Interface edits to a minibinder against an Hpt domain

The target is an Hpt domain-containing protein from Gammaproteobacteria, possibly just one domain of it.

Target sequence: MSQSVDTDNLEMLKEVIGDDLIEILQAYLDTTPAIMMKIQSSLNMGDAASVQLNAHTLKGSSANIGATLLPDLSAQLESLAKAGDLSTQAESIYSSIIQEDRNVSLFLKTYIQQF

Its site is helical, with a hydrophobic patch bordered by acidic and polar side chains. The binder has 94 residues and meets this site with two helices and the loop between them.

Starting design: NEERERIKEFIYKQIPRLLDQLKDIFKGDDDDDDEDEDEQFKMIVLFFEKLKKYLKKNYDDEEVNEIIKQIQKTLELARERREEREEKKRERRQ

Backbone model:
Amino acid sequence: MSQSVDTDNLEMLKEVIGDDLIEILQAYLDTTPAIMMKIQSSLNMGDAASVQLNAHTLKGSSANIGATLLPDLSAQLESLAKAGDLSTQAESIYSSIIQEDRNVSLFLKTYIQQF
Amino acid sequence: NEERERIKEFIYKQIPRLLDQLKDIFKGDDDDDDEDEDEQFKMIVLFFEKLKKYLKKNYDDEEVNEIIKQIQKTLELARERREEREEKKRERRQ
Repeated sequence: MSQSVDTDNLEMLKEVIGDDLIEILQAYLDTTPAIMMKIQSSLNMGDAASVQLNAHTLKGSSANIGATLLPDLSAQLESLAKAGDLSTQAESIYSSIIQEDRNVSLFLKTYIQQF
Repeated sequence: NEERERIKEFIYKQIPRLLDQLKDIFKGDDDDDDEDEDEQFKMIVLFFEKLKKYLKKNYDDEEVNEIIKQIQKTLELARERREEREEKKRERRQ
């Protein structure tokens, strides 16, 4: 069973970065909604280049904070968009991204409270 | 010790990913006032600064010293590229 956020990864980040990890996690939470909105609007407009760009951004940002499934889903959407494929498969991947974004965000909010 | 090696390997995995993200920021749209892009840039720089600080404090081998130099050079280039983008924006608005 995969966890939405790798807690061992996050504990290693805390060891290396210290208390500033809270700032990084909060920045992720603050910026991700705009990225999600850009992916949604780009899918609606059929703008594959913008989908590719924003999926790529989400892949990197979620990996930075130790997310597991979300970077993989983002990479799948990025790959489809790079091929110009915004069909039913891309919409299905994006539905999974929405759910996983919710999972990651909830985990991080709880994690920050325990600092 | 074993935990120190594990943390060093962890840091080594972060560096290429952060480099790619930094390169992507400078490839992207350079003509908007995207607060999220500025925040992303600041967080990547903070990441690199903290990785460098931890490596410098906890390790003393030649390989690690080369990685520290790479991070320093990366941060300098990133600062220069950001300054160039801001200058270009100023010239366009005049």

Target Met12, Leu13, Val16, Ile17 and Ile24 form the patch, while target Glu15, Asp20, Glu23 and Asp30 supply negative charge. Binder helix 1 also reaches the small and polar target residues from His56 to Asn64. All structures and outcomes here are model predictions, so experiments could show different effects on binding. Each candidate is made from the running best, initially the starting design, and compared with it.

1. The edits are R17Q and L46V. Arg17, in binder helix 1, rests against target Ala63 and hydrogen-bonds to Asn64; Leu46, in helix 2, touches target Ile24. The candidate comes out behind in the prediction and is dropped. Gln17 only grazes the same partners, and Val46 makes no lasting contact. Both side chains are probably too short, though their separate costs are unknown.

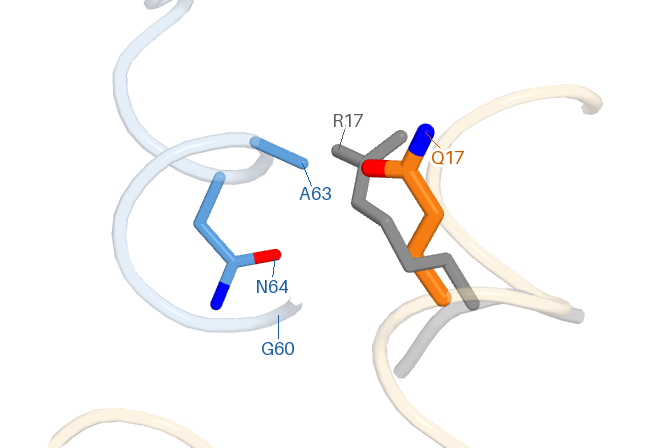
R17Q is shown near target Gly60, Ala63 and Asn64, with the old side chain gray, the new one orange and target residues blue. Here and below, any dashes link polar atoms that lie close in one sampled model; the text counts only contacts that most of the models share.

2. F10Y and Q21L both alter helix 1. Phe10 lies against target Asn9, Met12 and Leu13, and Gln21 hydrogen-bonds to target Asn64 and the Gly60 backbone. In the prediction, this pair comes out behind. Tyr10 hydrogen-bonds to target Asn9 and touches Met12, Leu13 and Val16, while Leu21 meets target Thr57, Gly60 and Ser61. Leucine cannot reproduce the glutamine's hydrogen bonds, a loss that may outweigh the added contacts.

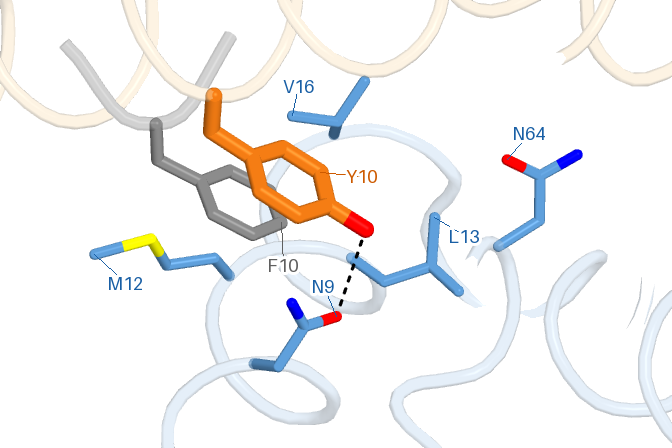
F10Y is shown with target Asn9, Met12, Leu13, Val16 and Asn64.

3. F10Q is paired with F47Y. Phe10 covers target Asn9, Met12 and Leu13; Phe47, in helix 2, sits among target Leu13, Ile17, Ile24 and Asn64. The candidate comes out far behind in the prediction, leaving the starting design in place. Gln10 retains only target Met12, whereas Tyr47 keeps the old partners and hydrogen-bonds to the Asn64 backbone. Lost hydrophobic cover at binder position 10 seems the likelier cause.

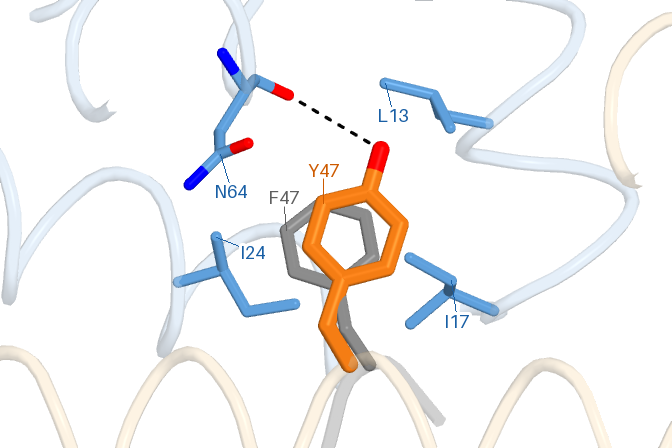
F47Y appears among target Leu13, Ile17, Ile24 and Asn64.

4. Q40I and M43S change helix 2, where Gln40 skims target Ile35 and Thr57 and Met43 leans on target Ile24 and Ala27. This candidate comes out ahead in the prediction and becomes the running best. Ile40 settles against target Thr31, Ser43 hardly reaches the methionine's partners, and binder Gln21 loses its bond to target Gly60. Nonpolar contact with the threonine may help, as may reduced crowding at position 43, but neither edit is tested alone.

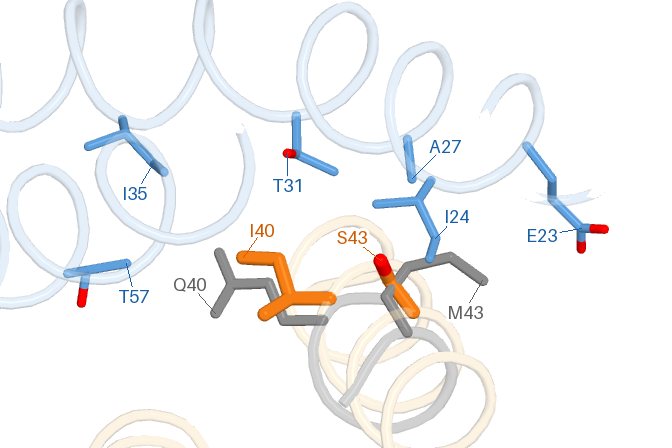
Q40I and M43S are shown with target Ile24, Ala27, Thr31, Ile35 and Thr57.

5. Next are L46F and K50Q, both in helix 2. Leu46 now touches target Glu23, and Lys50 lies along target Ile17 and forms a salt bridge with target Asp20. The pair comes out behind in the prediction. Phe46 contacts target Asp20 and Ile24, Gln50 keeps only Ile17, and binder Tyr54 leaves target Glu15. Removing a positive charge beside this acidic edge is a plausible cost.

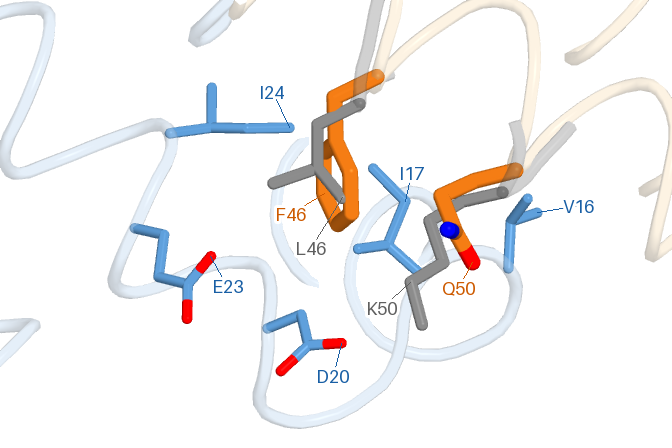
L46F and K50Q appear beside target Ile17, Asp20, Glu23 and Ile24.

6. Q21L is combined with D34F. Gln21 touches target Gly60 and hydrogen-bonds to Asn64, while Asp34, in the binder loop, pairs with target Lys38. The prediction puts this candidate behind. Leu21 rests on target Thr57, Gly60 and Ser61, and Phe34 only brushes target Ala34. Both edits exchange a polar interaction for a hydrophobic side chain, apparently with too little packing to compensate.

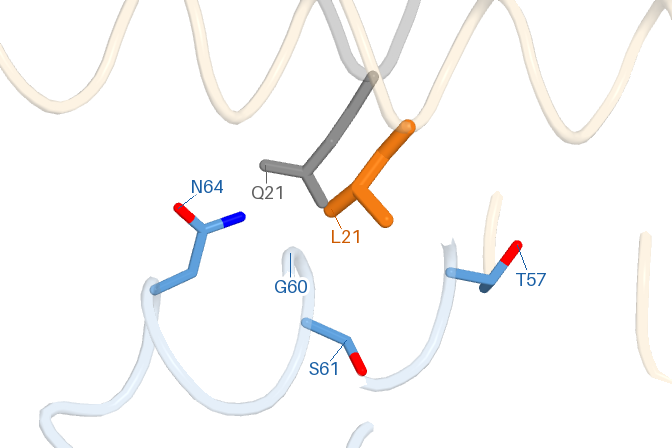
Q21L is shown facing target Thr57, Gly60, Ser61 and Asn64.

7. E3H and E39M replace two glutamates. Glu3, early in helix 1, has no stable partner; Glu39, in helix 2, touches target Ala27, Thr31 and the similarly charged Asp30. The candidate comes out ahead in the prediction, so both edits join Q40I and M43S in the running best. His3 hydrogen-bonds to target Glu15, and Met39 lies against target Asp30 and Thr31. Target Glu15 also gains contact with binder Ile7 and a hydrogen bond from binder Tyr54, and the Gln21 bond to target Gly60 returns. Relief of charge repulsion and better engagement of Glu15 could both contribute.

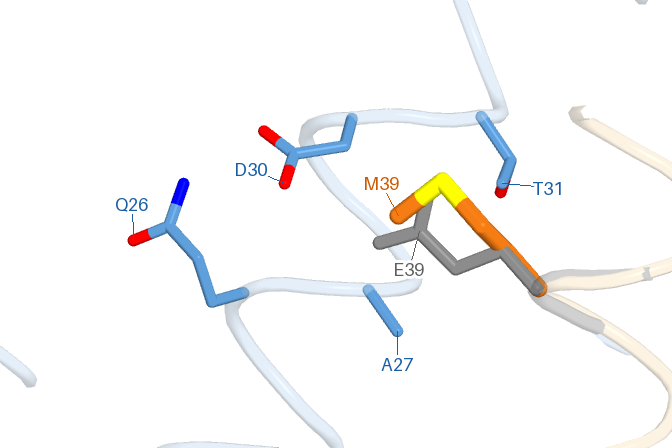
E39M is shown with target Gln26, Ala27, Asp30 and Thr31.

8. R17E and Y54T affect one helix each. Arg17 contacts target Ala63 and Asn64, and Tyr54 covers target Glu15 and Val16, hydrogen-bonding to the glutamate. This pair comes out far behind in the prediction. The binder cannot be placed reliably, so there are no new contacts to interpret. Adding negative charge against an acidic target and removing an aromatic ring are both possible causes.

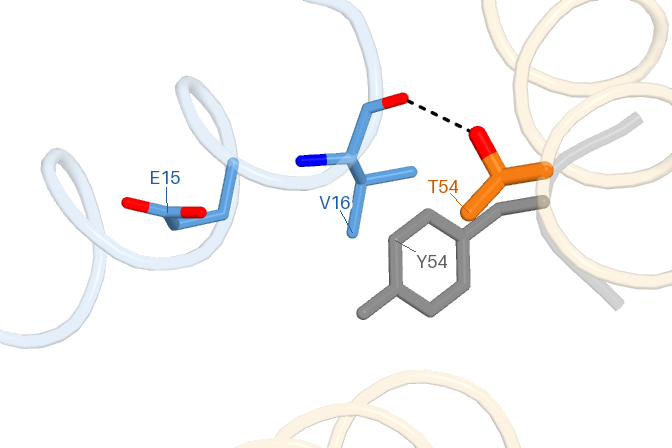
Y54T appears with target Glu15 and Val16.

9. D33I in the loop and E37L in helix 2 replace acidic residues that make no consistent contact with the target. The candidate comes out about level in the prediction and is not adopted. Neither new side chain engages the target, which probably explains the indifference. Added packing elsewhere, against target His56 and Ala27, brings no evident benefit.

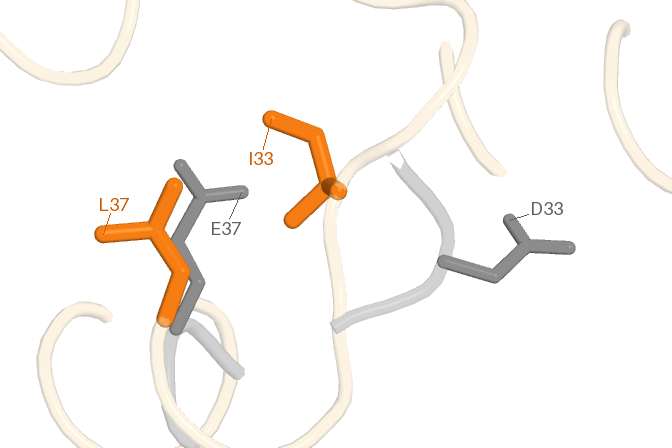
D33I and E37L are shown with the old binder overlaid on the new pose and no target residue near enough to draw.

10. G28L accompanies L46F. Gly28, in the loop, has no regular partner, and Leu46 in this running best touches target Asp20, Glu23 and Ile24. In the prediction the candidate comes out behind. Leu28 reaches target Leu53 and Phe46 keeps the leucine's partners, so the contacts do not explain the result. The loop may need glycine's flexibility, or the ring may fit less comfortably.

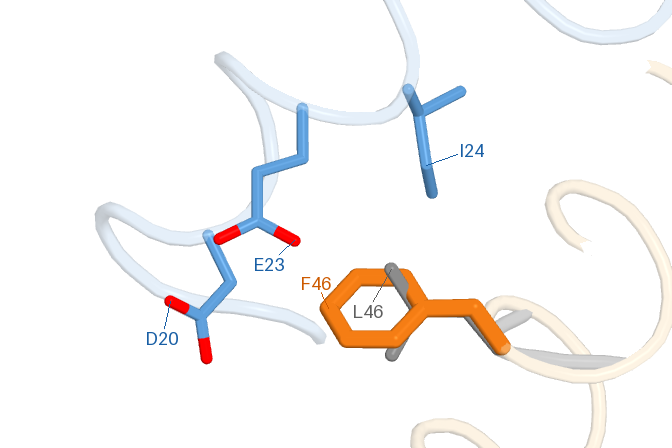
L46F is shown against target Asp20, Glu23 and Ile24.

11. I7H and D20T both fall in helix 1. Ile7 rests on target Met12 and Glu15, and the binder's own Asp20 hydrogen-bonds to target His56. The prediction leaves this candidate far behind. Its placement on the target is too uncertain to assign contacts. Histidine may be a poor substitute for an aliphatic group beside methionine, and threonine may fail to hold His56, but both explanations are conjecture.

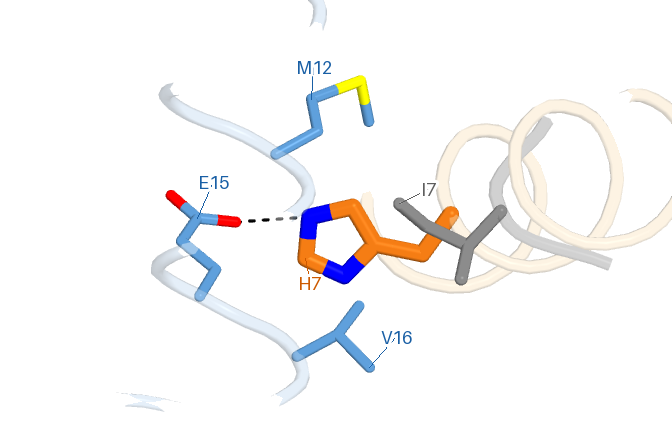
I7H appears with target Met12, Glu15 and Val16.

12. D36E and F47Y are made in helix 2. Asp36 touches target Thr31, and Phe47 nestles among target Leu13, Ile17, Ile24 and Asn64. The pair comes out roughly even in the prediction, and the running best stands. Glu36 adds contact with target Ala34 and a salt bridge to Lys38, while Tyr47 preserves the ring's contacts. Tyrosine seems tolerated, which points toward F10Q in candidate 3, although the new bridge could mask a cost.

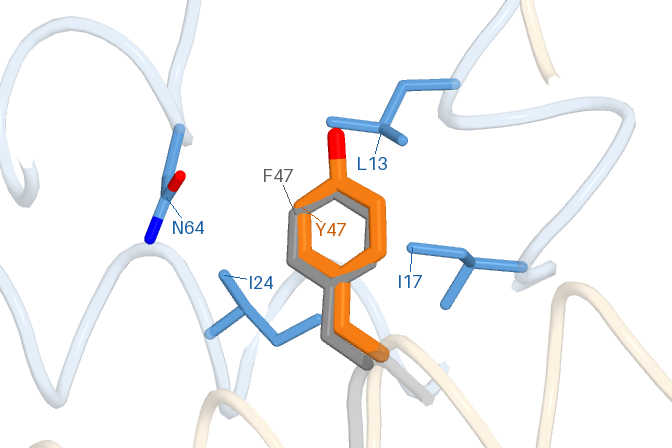
F47Y is shown with target Leu13, Ile17, Ile24 and Asn64.

13. The edits are D24K and K50P. Asp24, in helix 1, hydrogen-bonds to target His56; Lys50 touches target Ile17 and pairs with target Asp20. This candidate comes out far behind in the prediction. Lys24 and Pro50 still touch His56 and Ile17 respectively, but the hydrogen bond and salt bridge disappear. Binder Tyr54 also loses target Glu15, and binder Ile7 loses target Met12. Proline may compound the polar losses by distorting helix 2.

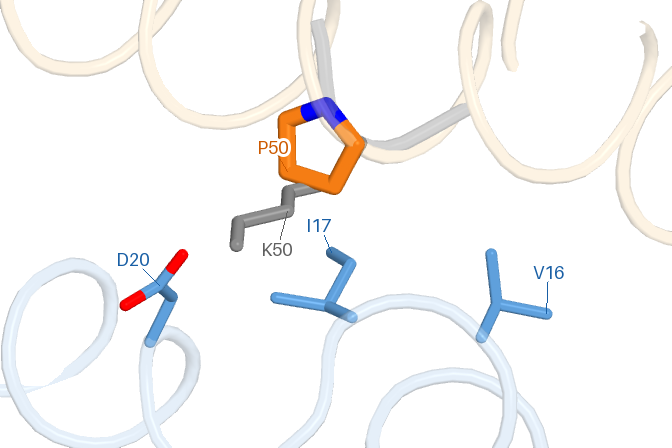
K50P appears beside target Val16, Ile17 and Asp20.

14. I40Y and F47I add one ring and remove another. Ile40 contacts target Thr31, while Phe47 spans target Leu13, Ile17, Ile24 and Asn64. The combination comes out behind in the prediction. Tyr40 meets target Thr57 and Ser61 in place of Thr31, and Ile47 no longer reaches target Leu13. Either the redirected side chain or thinner coverage of the hydrophobic patch could be responsible.

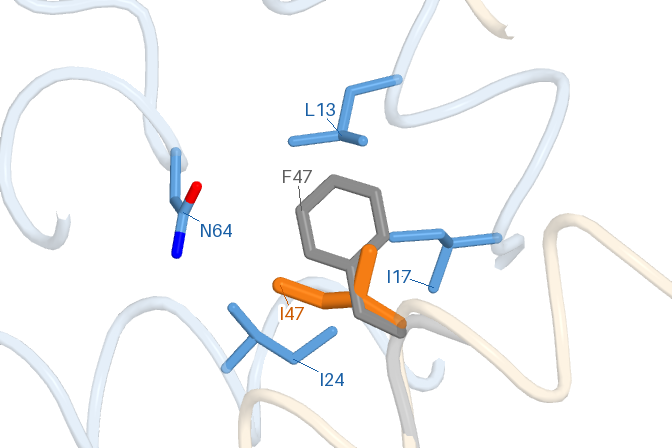
F47I is shown among target Leu13, Ile17, Ile24 and Asn64.

15. R6E is paired with L46F. Arg6, in helix 1, just grazes target Met12, and Leu46 lies against target Asp20, Glu23 and Ile24. In the prediction, the candidate comes out behind. Glu6 rests on Met12 and Phe46 retains the old partners, but binder Ile7 separates from Met12 and binder Tyr54 from target Glu15. The charge reversal may unsettle this end of the interface, although Phe46 also appears in other unfavored pairs.

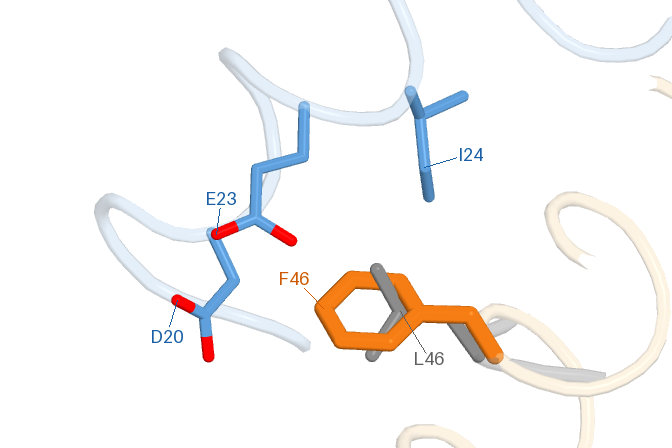
L46F appears with target Asp20, Glu23 and Ile24.

16. R6D and F10Y sit a turn apart in helix 1. Arg6 has only glancing contact with target Met12, while Phe10 covers target Asn9, Met12 and Leu13. The pair comes out far behind in the prediction. Asp6 remains marginal, Tyr10 lacks the Asn9 contact, and binder Ile7 loses Met12. An added acid and hydroxyl may disturb this largely nonpolar packing, and aspartate also tends to weaken helices.

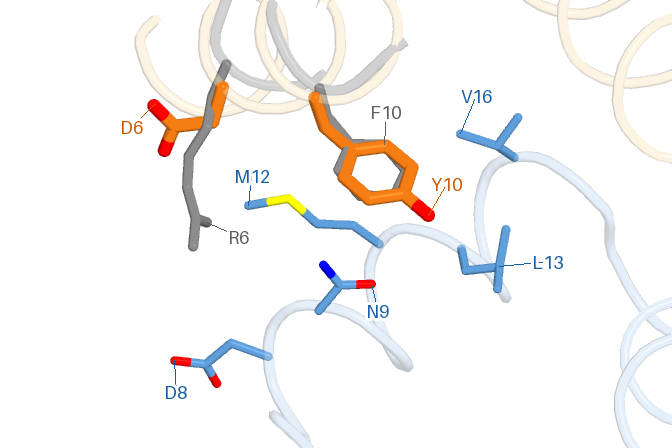
R6D and F10Y are shown near target Asp8, Asn9, Met12, Leu13 and Val16.

17. Q21M comes with L46Y. Gln21 hydrogen-bonds to target Gly60 and Asn64, and Leu46 touches target Asp20, Glu23 and Ile24. The prediction places this candidate far behind. Met21 lies on target Gly60 and Ser61 without hydrogen bonds, while Tyr46 bonds to target Asp20 and Glu23. Binder Arg17 loses its bond to target Asn64, and binder Phe47 loses target Ile17. The new bonds at the acidic edge apparently cannot replace these interactions.

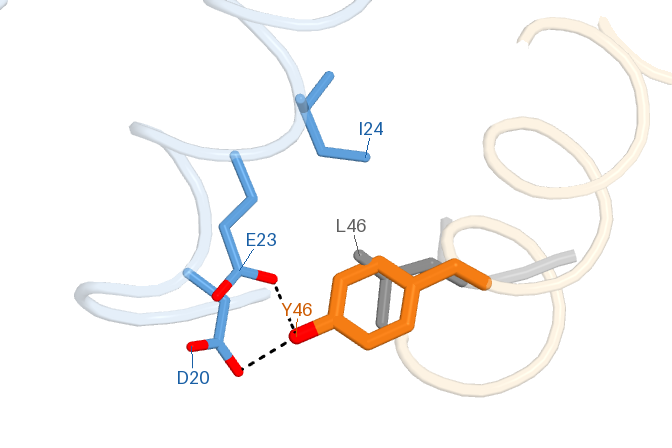
L46Y is shown beside target Asp20, Glu23 and Ile24.

18. L18F and D24E enlarge two side chains in helix 1. Leu18 scarcely meets target Asn64, and Asp24 hydrogen-bonds to target His56. The candidate comes out behind in the prediction. Glu24 keeps that bond, and Phe18 leans on Asn64 and bonds to it through its own backbone. Although other backbone bonds form nearby, binder Arg17 loses its bond to Asn64 and binder Gln21 leaves target Gly60. The extra bulk seems to rearrange a polar network that already fits.

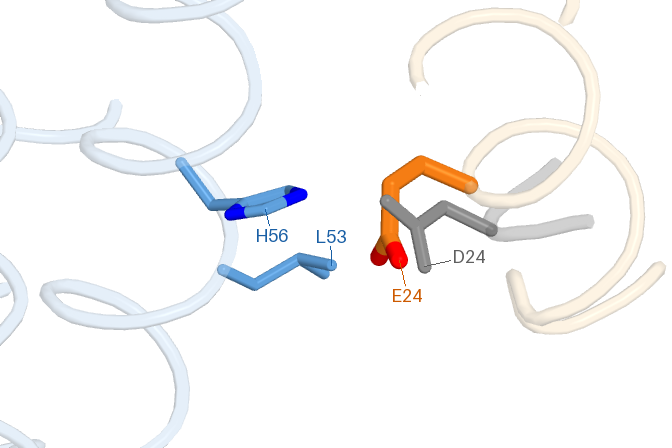
D24E appears with target Leu53 and His56.

19. I11W and I40L replace two isoleucines. Ile11, in helix 1, touches target Val16, and Ile40 touches target Thr31. This pair comes out far behind in the prediction and is dropped. Trp11 reaches target Leu13 as well as Val16, and Leu40 stays on Thr31. The contacts offer no clear explanation, though tryptophan may be too bulky for this part of the patch.

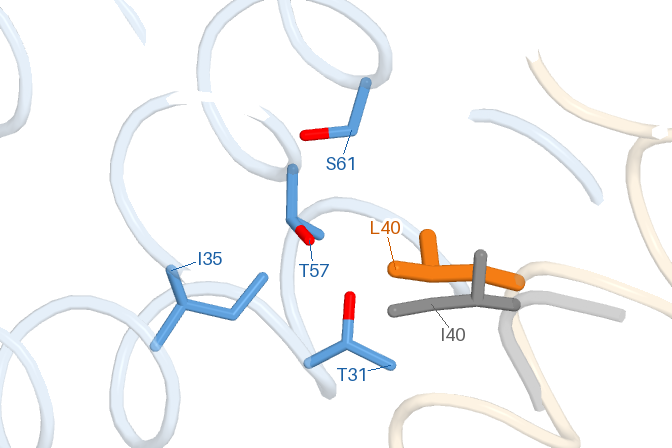
I40L is shown with target Thr31, Ile35, Thr57 and Ser61.

The overall best is candidate 7, which carries E3H, E39M, Q40I and M43S. It comes out ahead of the starting design in the prediction, and its interface is modelled with confidence.

Final design: NEHRERIKEFIYKQIPRLLDQLKDIFKGDDDDDDEDEDMIFKSIVLFFEKLKKYLKKNYDDEEVNEIIKQIQKTLELARERREEREEKKRERRQ

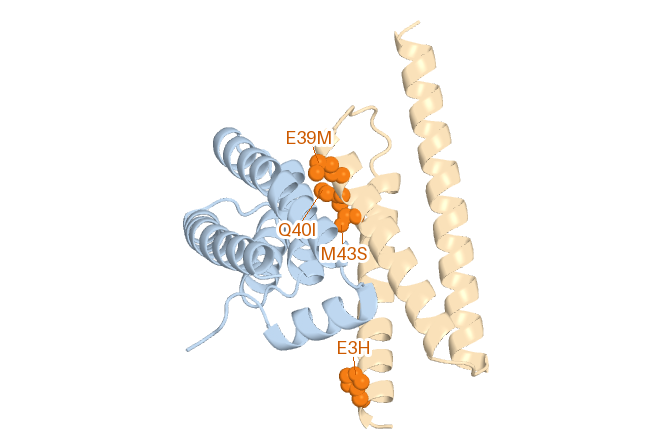
The whole final complex is shown with the target pale blue, the binder pale orange and the side chains that differ from the start as orange spheres.

Because the edits come in pairs, preferences at single positions remain inferences. The predictions favor close hydrophobic cover of target Met12, Leu13, Val16, Ile17 and Ile24, supplied by binder Ile7, Phe10, Ile11, Leu46, Phe47 and Tyr54. Phenylalanine is preferred at position 10, while position 47 appears to accept either phenylalanine or tyrosine. Leucine suits position 46, where every candidate with a smaller or aromatic replacement falls behind.

Around that patch, the predictions favor matched polar partners: binder Arg17 and Gln21 for target Asn64 and the Gly60 backbone, binder Asp20 and Asp24 for target His56, binder Lys50 for target Asp20, and binder Asp34 for target Lys38. They also favor hydrogen-bond donors at binder positions 3 and 54 beside target Glu15, and nonpolar side chains at 39 and 40 near target Thr31, accompanied by a small serine at 43. They disfavor new acids at binder positions 6 and 17, hydrophobic replacements for Gln21, proline within helix 2, and larger rings at positions 11, 18, 40 and 46, even when those rings reach more of the target.